Our target was CheW from Xanthomonas, a coupling protein of bacterial chemotaxis.

Target sequence: MDALTPDALLGDADAAAQYLTFQLDGETFATSILGIREIIQYRAPTPVPSMPACVRGVINLRGAVVPVVDLQARLGRADSSIGKRSCIVILATEQAQGPQVIGVLVDAVNAVIELADHDIEAAPSFGTHIRRDLLRGMGKVGERFVVLLEMEQVLRVDEIAGETDVLAA

Starting binder, 65 residues: GKPEFQYFVRDKNGRLKQYPIAKSLEEFLEQLKKDPDLTPEQKEKIEKRAREDYKQGNFRSFSDL

In silico complex, binder last:
């Protein structure tokens, strides 16, 4: 009996994983490709009254209604400016109410990179303007570091809705 | 300016492969043709998807192998 497969513990835990890098207002971020369903060209979402401030609205993705989160705004920054490279990254997420597909607006998608666990360091105690629980850490790519977002935390609907409570008052 | 084309392919293991940003559909298809990691059948599937997406105005395309 093998309650934990040795190969799975060694390989998957320590193997390089893929991350998608992208731009927000000239800064490079990345997130795990796990959960990414697709990447599409920006389409203007239909605004829906009473949605959280960081939610631009909804799009129709092959018949499904998908909310679009302005990732830059979700991180406490200014609303994104739309340009010719703007993309929506479609993510499958797990929410308290069950699975939900959410689109994330970014300024551009750059590259797919690979990072092993040893390439990832804890986020600094100071100097980030982003809540630490929204970060997976800092990924070392050559001589540079890339901020790694934890999208399951970033896209928690109950927290996004909490941010809207201020606007609803 | 002309639209930039950015294409990704996800293999059956869930790994993404990115192609260089192309300035035209034809440039992307030339990159695809030269890909040593894909079978001719996979290249045909991706080409068909890319042409359909281009016709619909989708210049960012994602294909699952």
């Amino acid at each position: 009996m093998d309650a934990l497969t040795p190969d799975a513990l060694l390989g998957d835990a320590d193997a390089a994983a893929q991350y998608l890098t992208f731009q927000l207002d000239g800064e490079t971020f990345a997130t795990s490709i796990l959960g990414i369903r697709e990447i599409i060209q920006y389409r203007a979402p239909t605004p829906v009254p009473s949605m959280p401030a960081c939610v631009r609205g909804v799009i129709n993705l092959r018949g499904a209604v998908v909310p679009v989160v302005d990732l830059q705004a979700r991180l406490g920054r200014a609303d994104s400016s739309i340009g010719k490279r703007s993309c929506i990254v479609i993510l499958a997420t797990e929410q308290a109410q069950g699975p939900q597909v959410i689109g994330v607006l970014v300024d551009a998608v750059n590259a797919v990179i690979e990072l092993a666990d040893h390439d990832i360091e804890a986020a600094p105690s100071f100097g980030t303007h982003i809540r630490r629980d929204l970060l997976r850490g800092m990924g070392k790519v050559g001589e540079r570091f890339v901020v790694l977002l934890e999208m399951e935390q970033v896209l928690r609907v109950d927290e996004i809705a909490g941010e809207t409570d201020v606007l609803a008052a | 300016g002309k639209p930039e084309f950015q294409y990704f392919v996800r293999d059956k293991n869930g790994r993404l492969k990115q192609y260089p940003i192309a300035k035209s559909l034809e440039e992307f298809l030339e990159q695809l043709k030269k890909d040593p990691d894909l079978t001719p059948e996979q290249k045909e599937k991706i080409e068909k998807r890319a042409r359909e997406d281009y016709k619909q105005g989708n210049f960012r395309s994602f294909s699952d192998l």

The site lay mostly on the target's strands, taking in Q18, L20, R37 to Q41, C87, V109 to V112 and E114, with loop residues I33, I36, K84 and R85 alongside. Every structure and outcome here was computed, with a prediction deciding each verdict in place of an assay. Each step was built on, and compared with, the current lead, our best design up to that point.

We began with Q6F/L16N. Binder Q6, on the first strand, hydrogen-bonded to the backbone of target V109. Binder L16, on the second, made a backbone hydrogen bond to target Q18 and rested against target I33 and V112. Consider the pair together: it was predicted to worsen binding greatly. The model could not place the variant reliably. Removing either a hydrogen-bonding amide or a hydrophobic anchor could have been responsible.

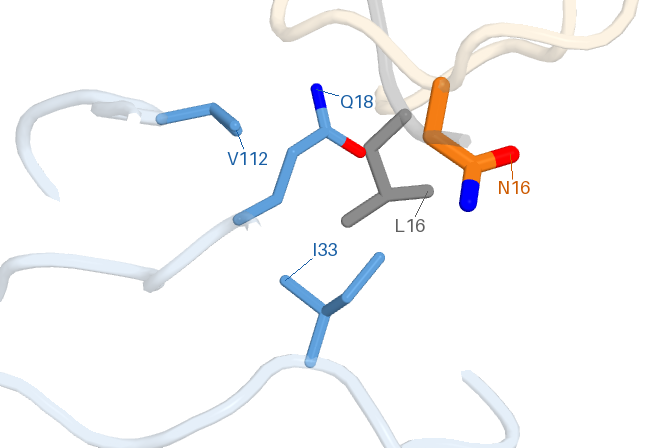
L16N overlaid on the lead's pose near target Q18, I33 and V112, with the old side chain gray, the new one orange and target residues blue. Only one of the repeated predictions is pictured each time, with dashes for its possible hydrogen bonds; the text follows the consensus of the predictions, so the two can differ.

Next came L16P, changing only that leucine beside target Q18, I33 and V112. Our model suggested that it severely hindered recognition, and no dependable pose emerged. Proline has no backbone NH and suits strands poorly, so it probably disturbed both the hydrogen bonding and the packing.

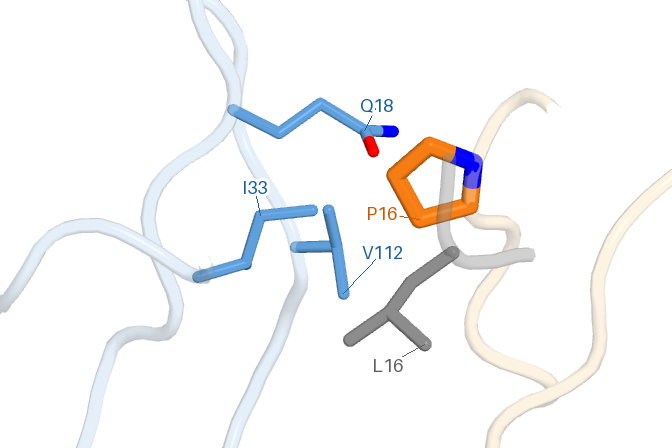
L16P overlaid on the lead's pose, with target Q18, I33 and V112.

In F59H/F62K, binder loop residue F59 had lain against target Q41 and bonded to it through the backbone, while F62, on the third strand, covered target E38 and I39. When it came to this pair, predicted binding got far worse, with the pose left uncertain. Lysine might seem a match for E38, but it would probably cover I39 poorly. The histidine may also have contributed.

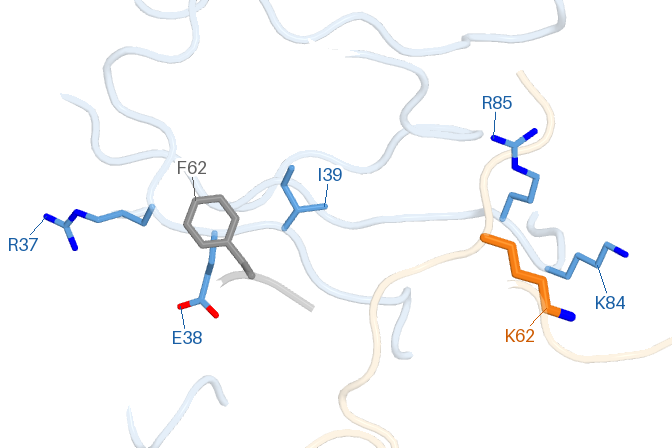
F62K overlaid on the lead's pose, with target R37, E38, I39, K84 and R85.

R10K/L16K altered binder R10, which hydrogen-bonded to the backbone of target I36, along with the leucine on target I33 and V112. The computed outcome against the current lead was a large loss, with no trustworthy placement. Lysine lacks arginine's reach and spread of hydrogen-bond donors, and at position 16 it would bring charge to a greasy patch. Either could have mattered.

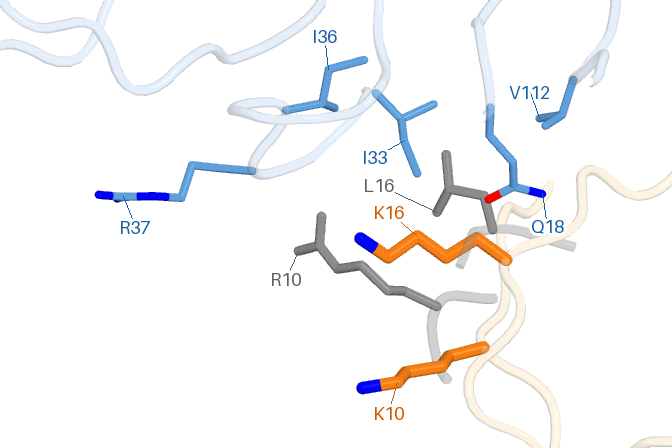
R10K/L16K overlaid on the lead's pose, with target Q18, I33, I36, R37 and V112.

Then we had Q18K. The binder's own Q18, on its second strand, hydrogen-bonded to the backbone of target N110 and V112 and touched A111. Bearing lysine there, the binder was predicted to bind less strongly. Its pose was uncertain, but a charge may have been hard to accommodate against this stretch of target strand.

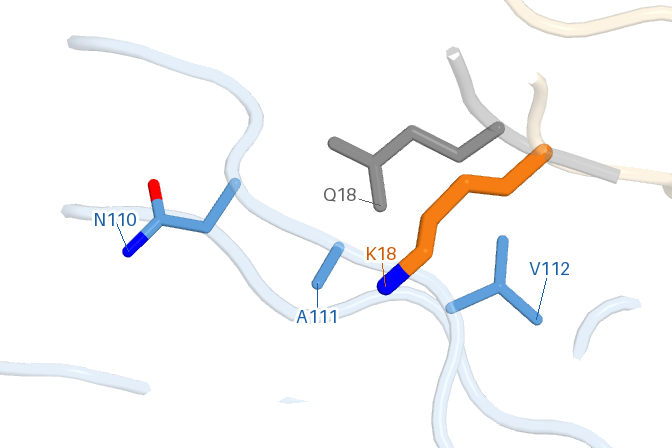
Q18K beside target N110, A111 and V112.

Consider now E4R/F8W. Binder E4, in a loop, formed a salt bridge with target R85, and F8, on the first strand, nestled among target L20, I39, V109 and V112. Modelled binding worsened sharply, and no clear pose remained. Arginine would be expected to repel R85, and tryptophan might have crowded the hydrophobic patch, though the two effects could not be separated.

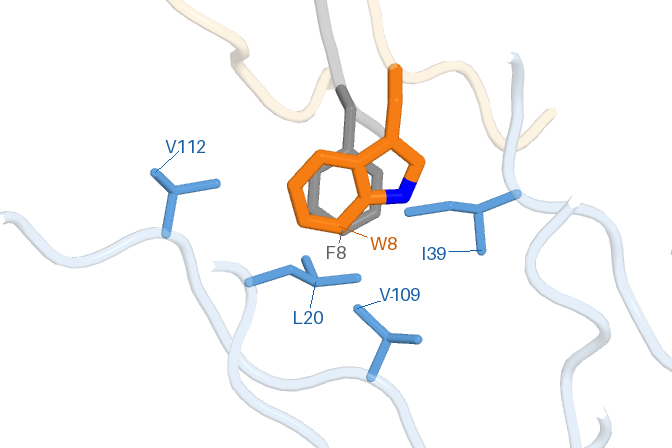
F8W among target L20, I39, V109 and V112.

K2P/R60V paired a binder loop lysine that had no lasting target contact with a third-strand arginine that lay against target I40, Q41 and C87, close to the like charge of R85. Our model suggested that this greatly enhanced recognition, and the variant became the current lead. P2 stayed off the target, while V60 packed against target I39, I40 and Q41. Binder G57 gained a backbone hydrogen bond to target Q41, although binder F8 slipped off target L20 and V112, and binder Q18 off target A111. Valine suits strands and plausibly relieved the repulsion, but proline's share was never isolated.

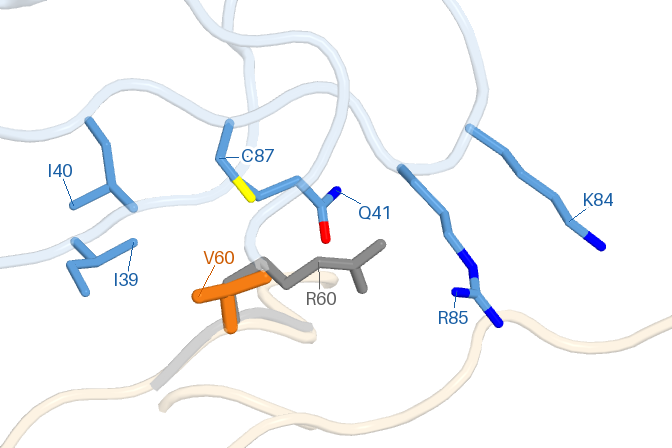
R60V with target I39, I40, Q41, K84, R85 and C87.

F59L changed a binder loop residue whose contact by then was its backbone hydrogen bond to target Q41. With this mutation, predicted binding got better, and we carried it forward. L59 kept the bond and reached target K84. Binder F8 regained target V112 and binder N58 met target Q41, while the G57 bond and V60's contact with target I39 lapsed. A smaller hydrophobic side chain may have let the loop settle more comfortably.

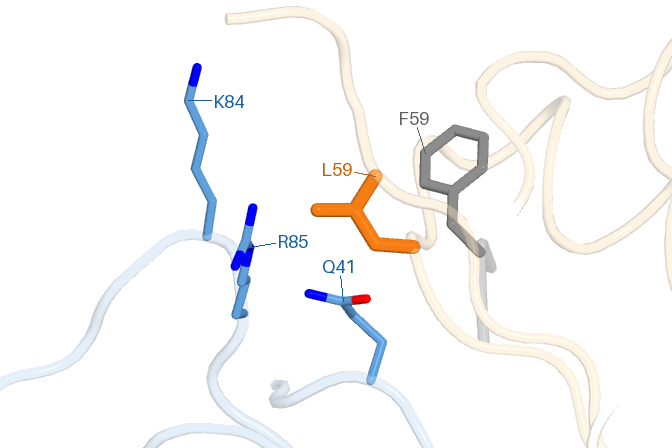
F59L near target Q41, K84 and R85.

In Q18M/Q31N, binder Q18 had been bonding to the backbone of target N110 and V112 and was again touching A111. Binder Q31, on the first helix, had no persistent target contact. The computed outcome was a gain, making this the current lead. M18 gave up the hydrogen bonds and packed against target N110 and A111, while N31 remained out of contact. Binder V60 recovered target I39, but the previous step's new contacts at F8, N58 and L59 disappeared. Set beside Q18K, this suggested that position 18 preferred an uncharged side chain, though N31 may have helped indirectly.

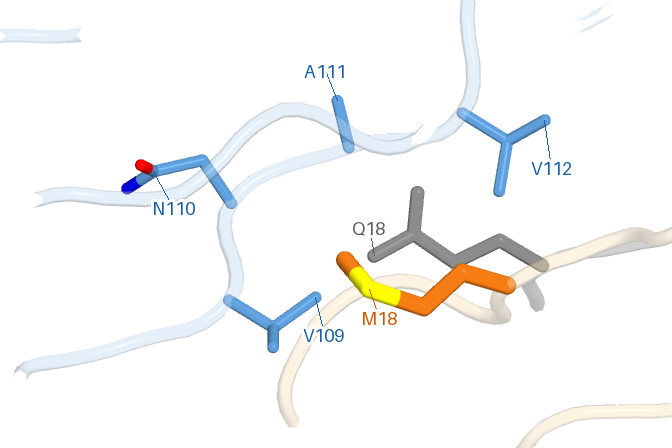
Q18M beside target V109, N110, A111 and V112.

F8L/F62D replaced two binder rings, F8 on target I39 and V109, and F62 on target E38 and I39. Bearing these substitutions, the binder was predicted to bind far less strongly and could not be placed with confidence. Leucine might have underfilled a space that tryptophan overfilled, and aspartate would bring negative charge next to E38. Neither was tested alone.

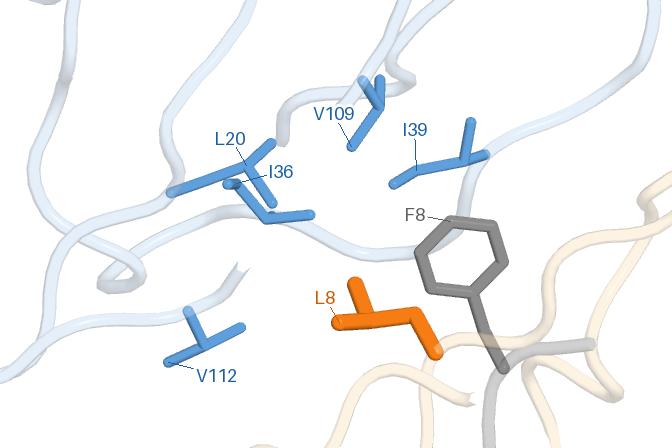
F8L with target L20, I36, I39, V109 and V112.

Consider G1Y, at the binder's N-terminus, where glycine just grazed target K84. It left predicted binding about the same, and we kept the current lead. Tyrosine also only brushed K84, so it probably found little to grip. Elsewhere, binder E4 packed against target R85 and L59 against target Q41, while binder Q6 lost its bond to target V109 and M18 its contact with target A111.

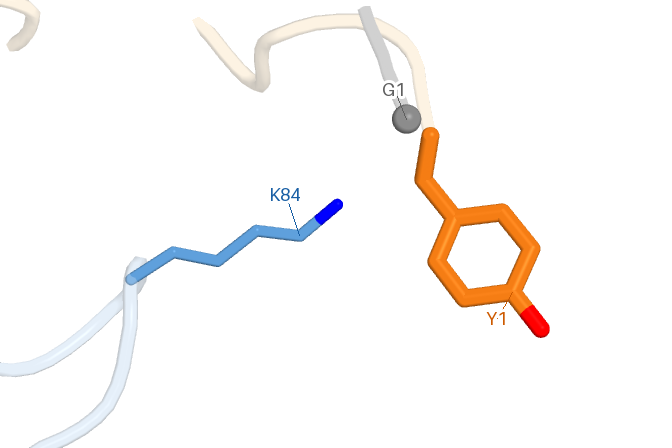
G1Y near target K84.

L16R/I21M changed the binder leucine on target Q18, I33 and V112, plus a loop isoleucine that skimmed target R85 and V109. Our model suggested that recognition was badly hindered, and it offered no reliable pose. A charge on the hydrophobic patch seemed the likelier cause, in keeping with the earlier lysine there, although M21 could not be excluded.

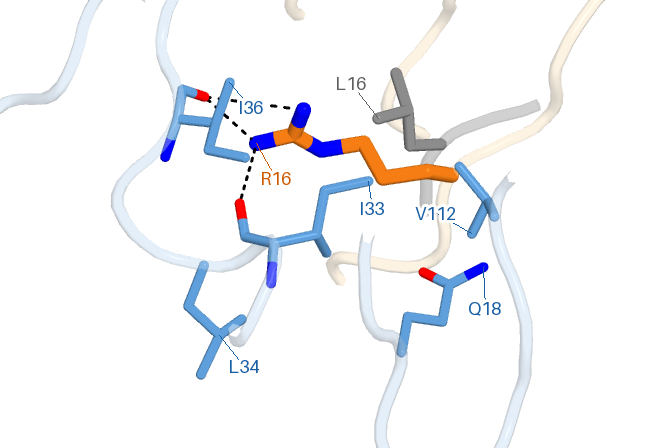
L16R with target Q18, I33, L34, I36 and V112.

In R10F/R15Y, binder R10 had been bonding to the backbone of target I36 and R37. Binder R15, on the second strand, lay against target Q18 and formed a salt bridge with target E114. Here, predicted binding got much worse, and the pose was unresolved. Phenylalanine's side chain cannot donate those hydrogen bonds and tyrosine cannot supply the charge, so either change, or both, could explain it.

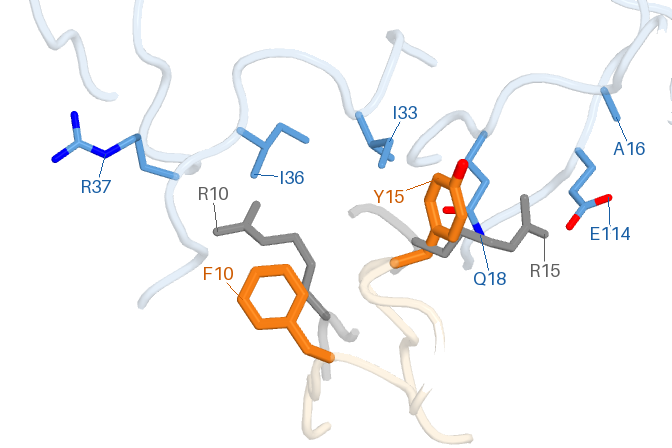
R10F/R15Y overlaid on the lead's pose, with target A16, Q18, I33, I36, R37 and E114.

Q6F then came alone, replacing the binder glutamine bonded to the backbone of target V109. The computed outcome was a large loss. F6 made only glancing contact with target R85 and V109, and binder F62 picked up target R37. The ring apparently traded a hydrogen bond for very little packing. Since that bond had lapsed harmlessly with G1Y, a poor fit of the ring itself probably mattered too.

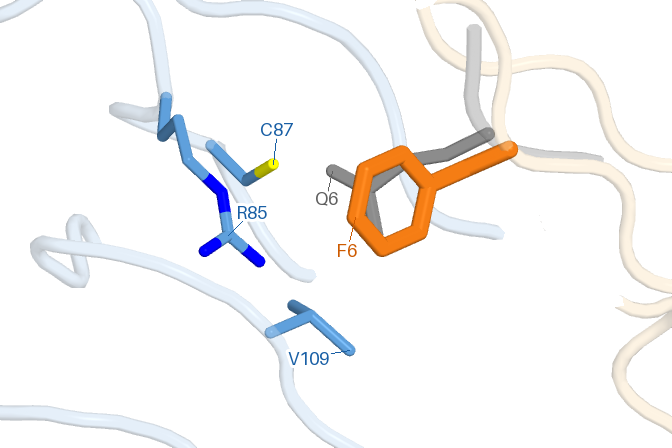
Q6F near target R85, C87 and V109.

G1Q returned to the binder glycine that grazed target K84. Bearing glutamine, the binder was predicted to bind with roughly unchanged strength, and the current lead stayed. Q1 held no lasting target contact, consistent with a terminus that contributed little.

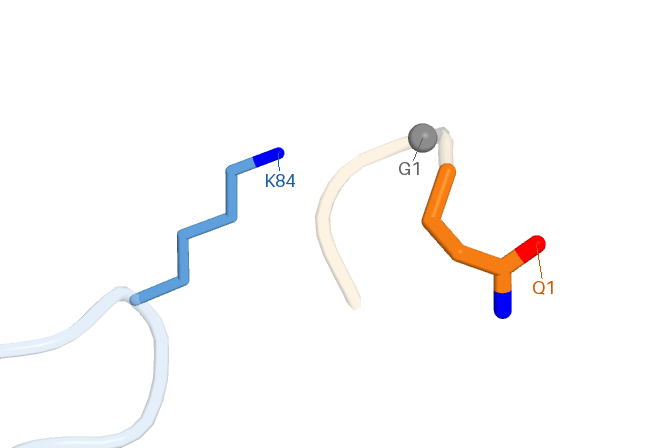
G1Q near target K84.

Consider L16P on the current lead, where leucine still bonded through its backbone to target Q18 and covered target I33 and V112. It was predicted to worsen binding greatly, again without a credible pose. The changes elsewhere apparently could not make up for a proline in this strand.

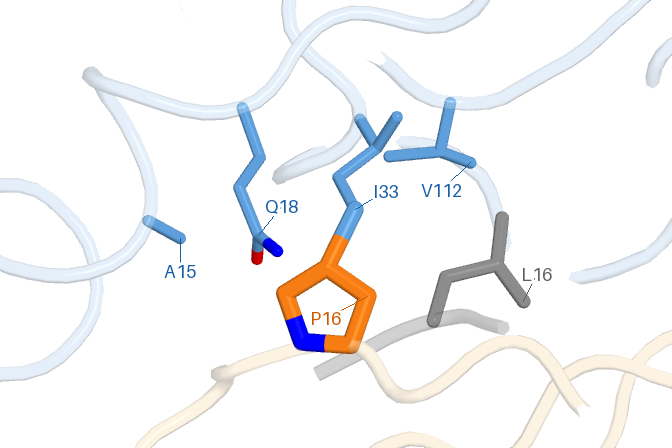
L16P overlaid on the lead's pose, with target A15, Q18, I33 and V112.

The best design overall therefore carried K2P/Q18M/Q31N/F59L/R60V. It had a confidently modelled interface and was predicted to bind far better than the start.

Final sequence: GPPEFQYFVRDKNGRLKMYPIAKSLEEFLENLKKDPDLTPEQKEKIEKRAREDYKQGNLVSFSDL

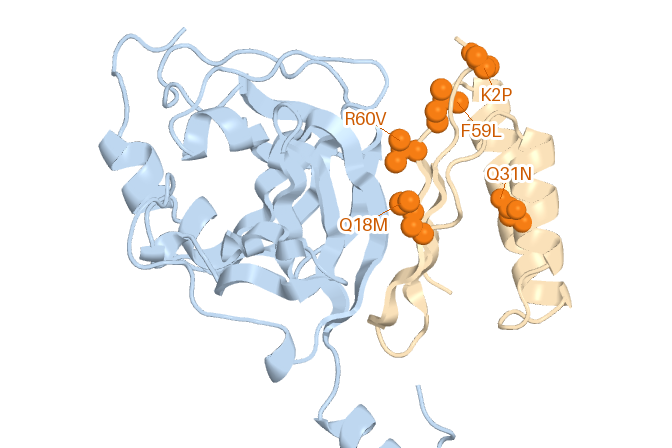
The final complex, with the target pale blue, the binder pale orange and side chains that differ from the start as orange spheres.

So what did this target want? The predictions favored hydrophobic binder side chains over its strands: leucine at 16 on target I33 and V112, phenylalanine at 8 on target I39 and V109, and phenylalanine at 62 on target E38 and I39. They also favored methionine at 18 against target N110 and A111, valine at 60 along target I39 to Q41, and leucine at 59, its backbone bonded to target Q41.

Around these, the favored design kept polar partners: binder Q6 for the backbone of target V109, R10 for that of target I36 and R37, E4 for target R85, and R15 for target E114. The binder's first position made little difference. The predictions argued against proline at 16, an aromatic ring at 6 and lysine at 18. More tentatively, because the mutations came in pairs, they disfavored charge at 16 or 62, resizing F8, replacing R10 or R15, and positive charge near target R85.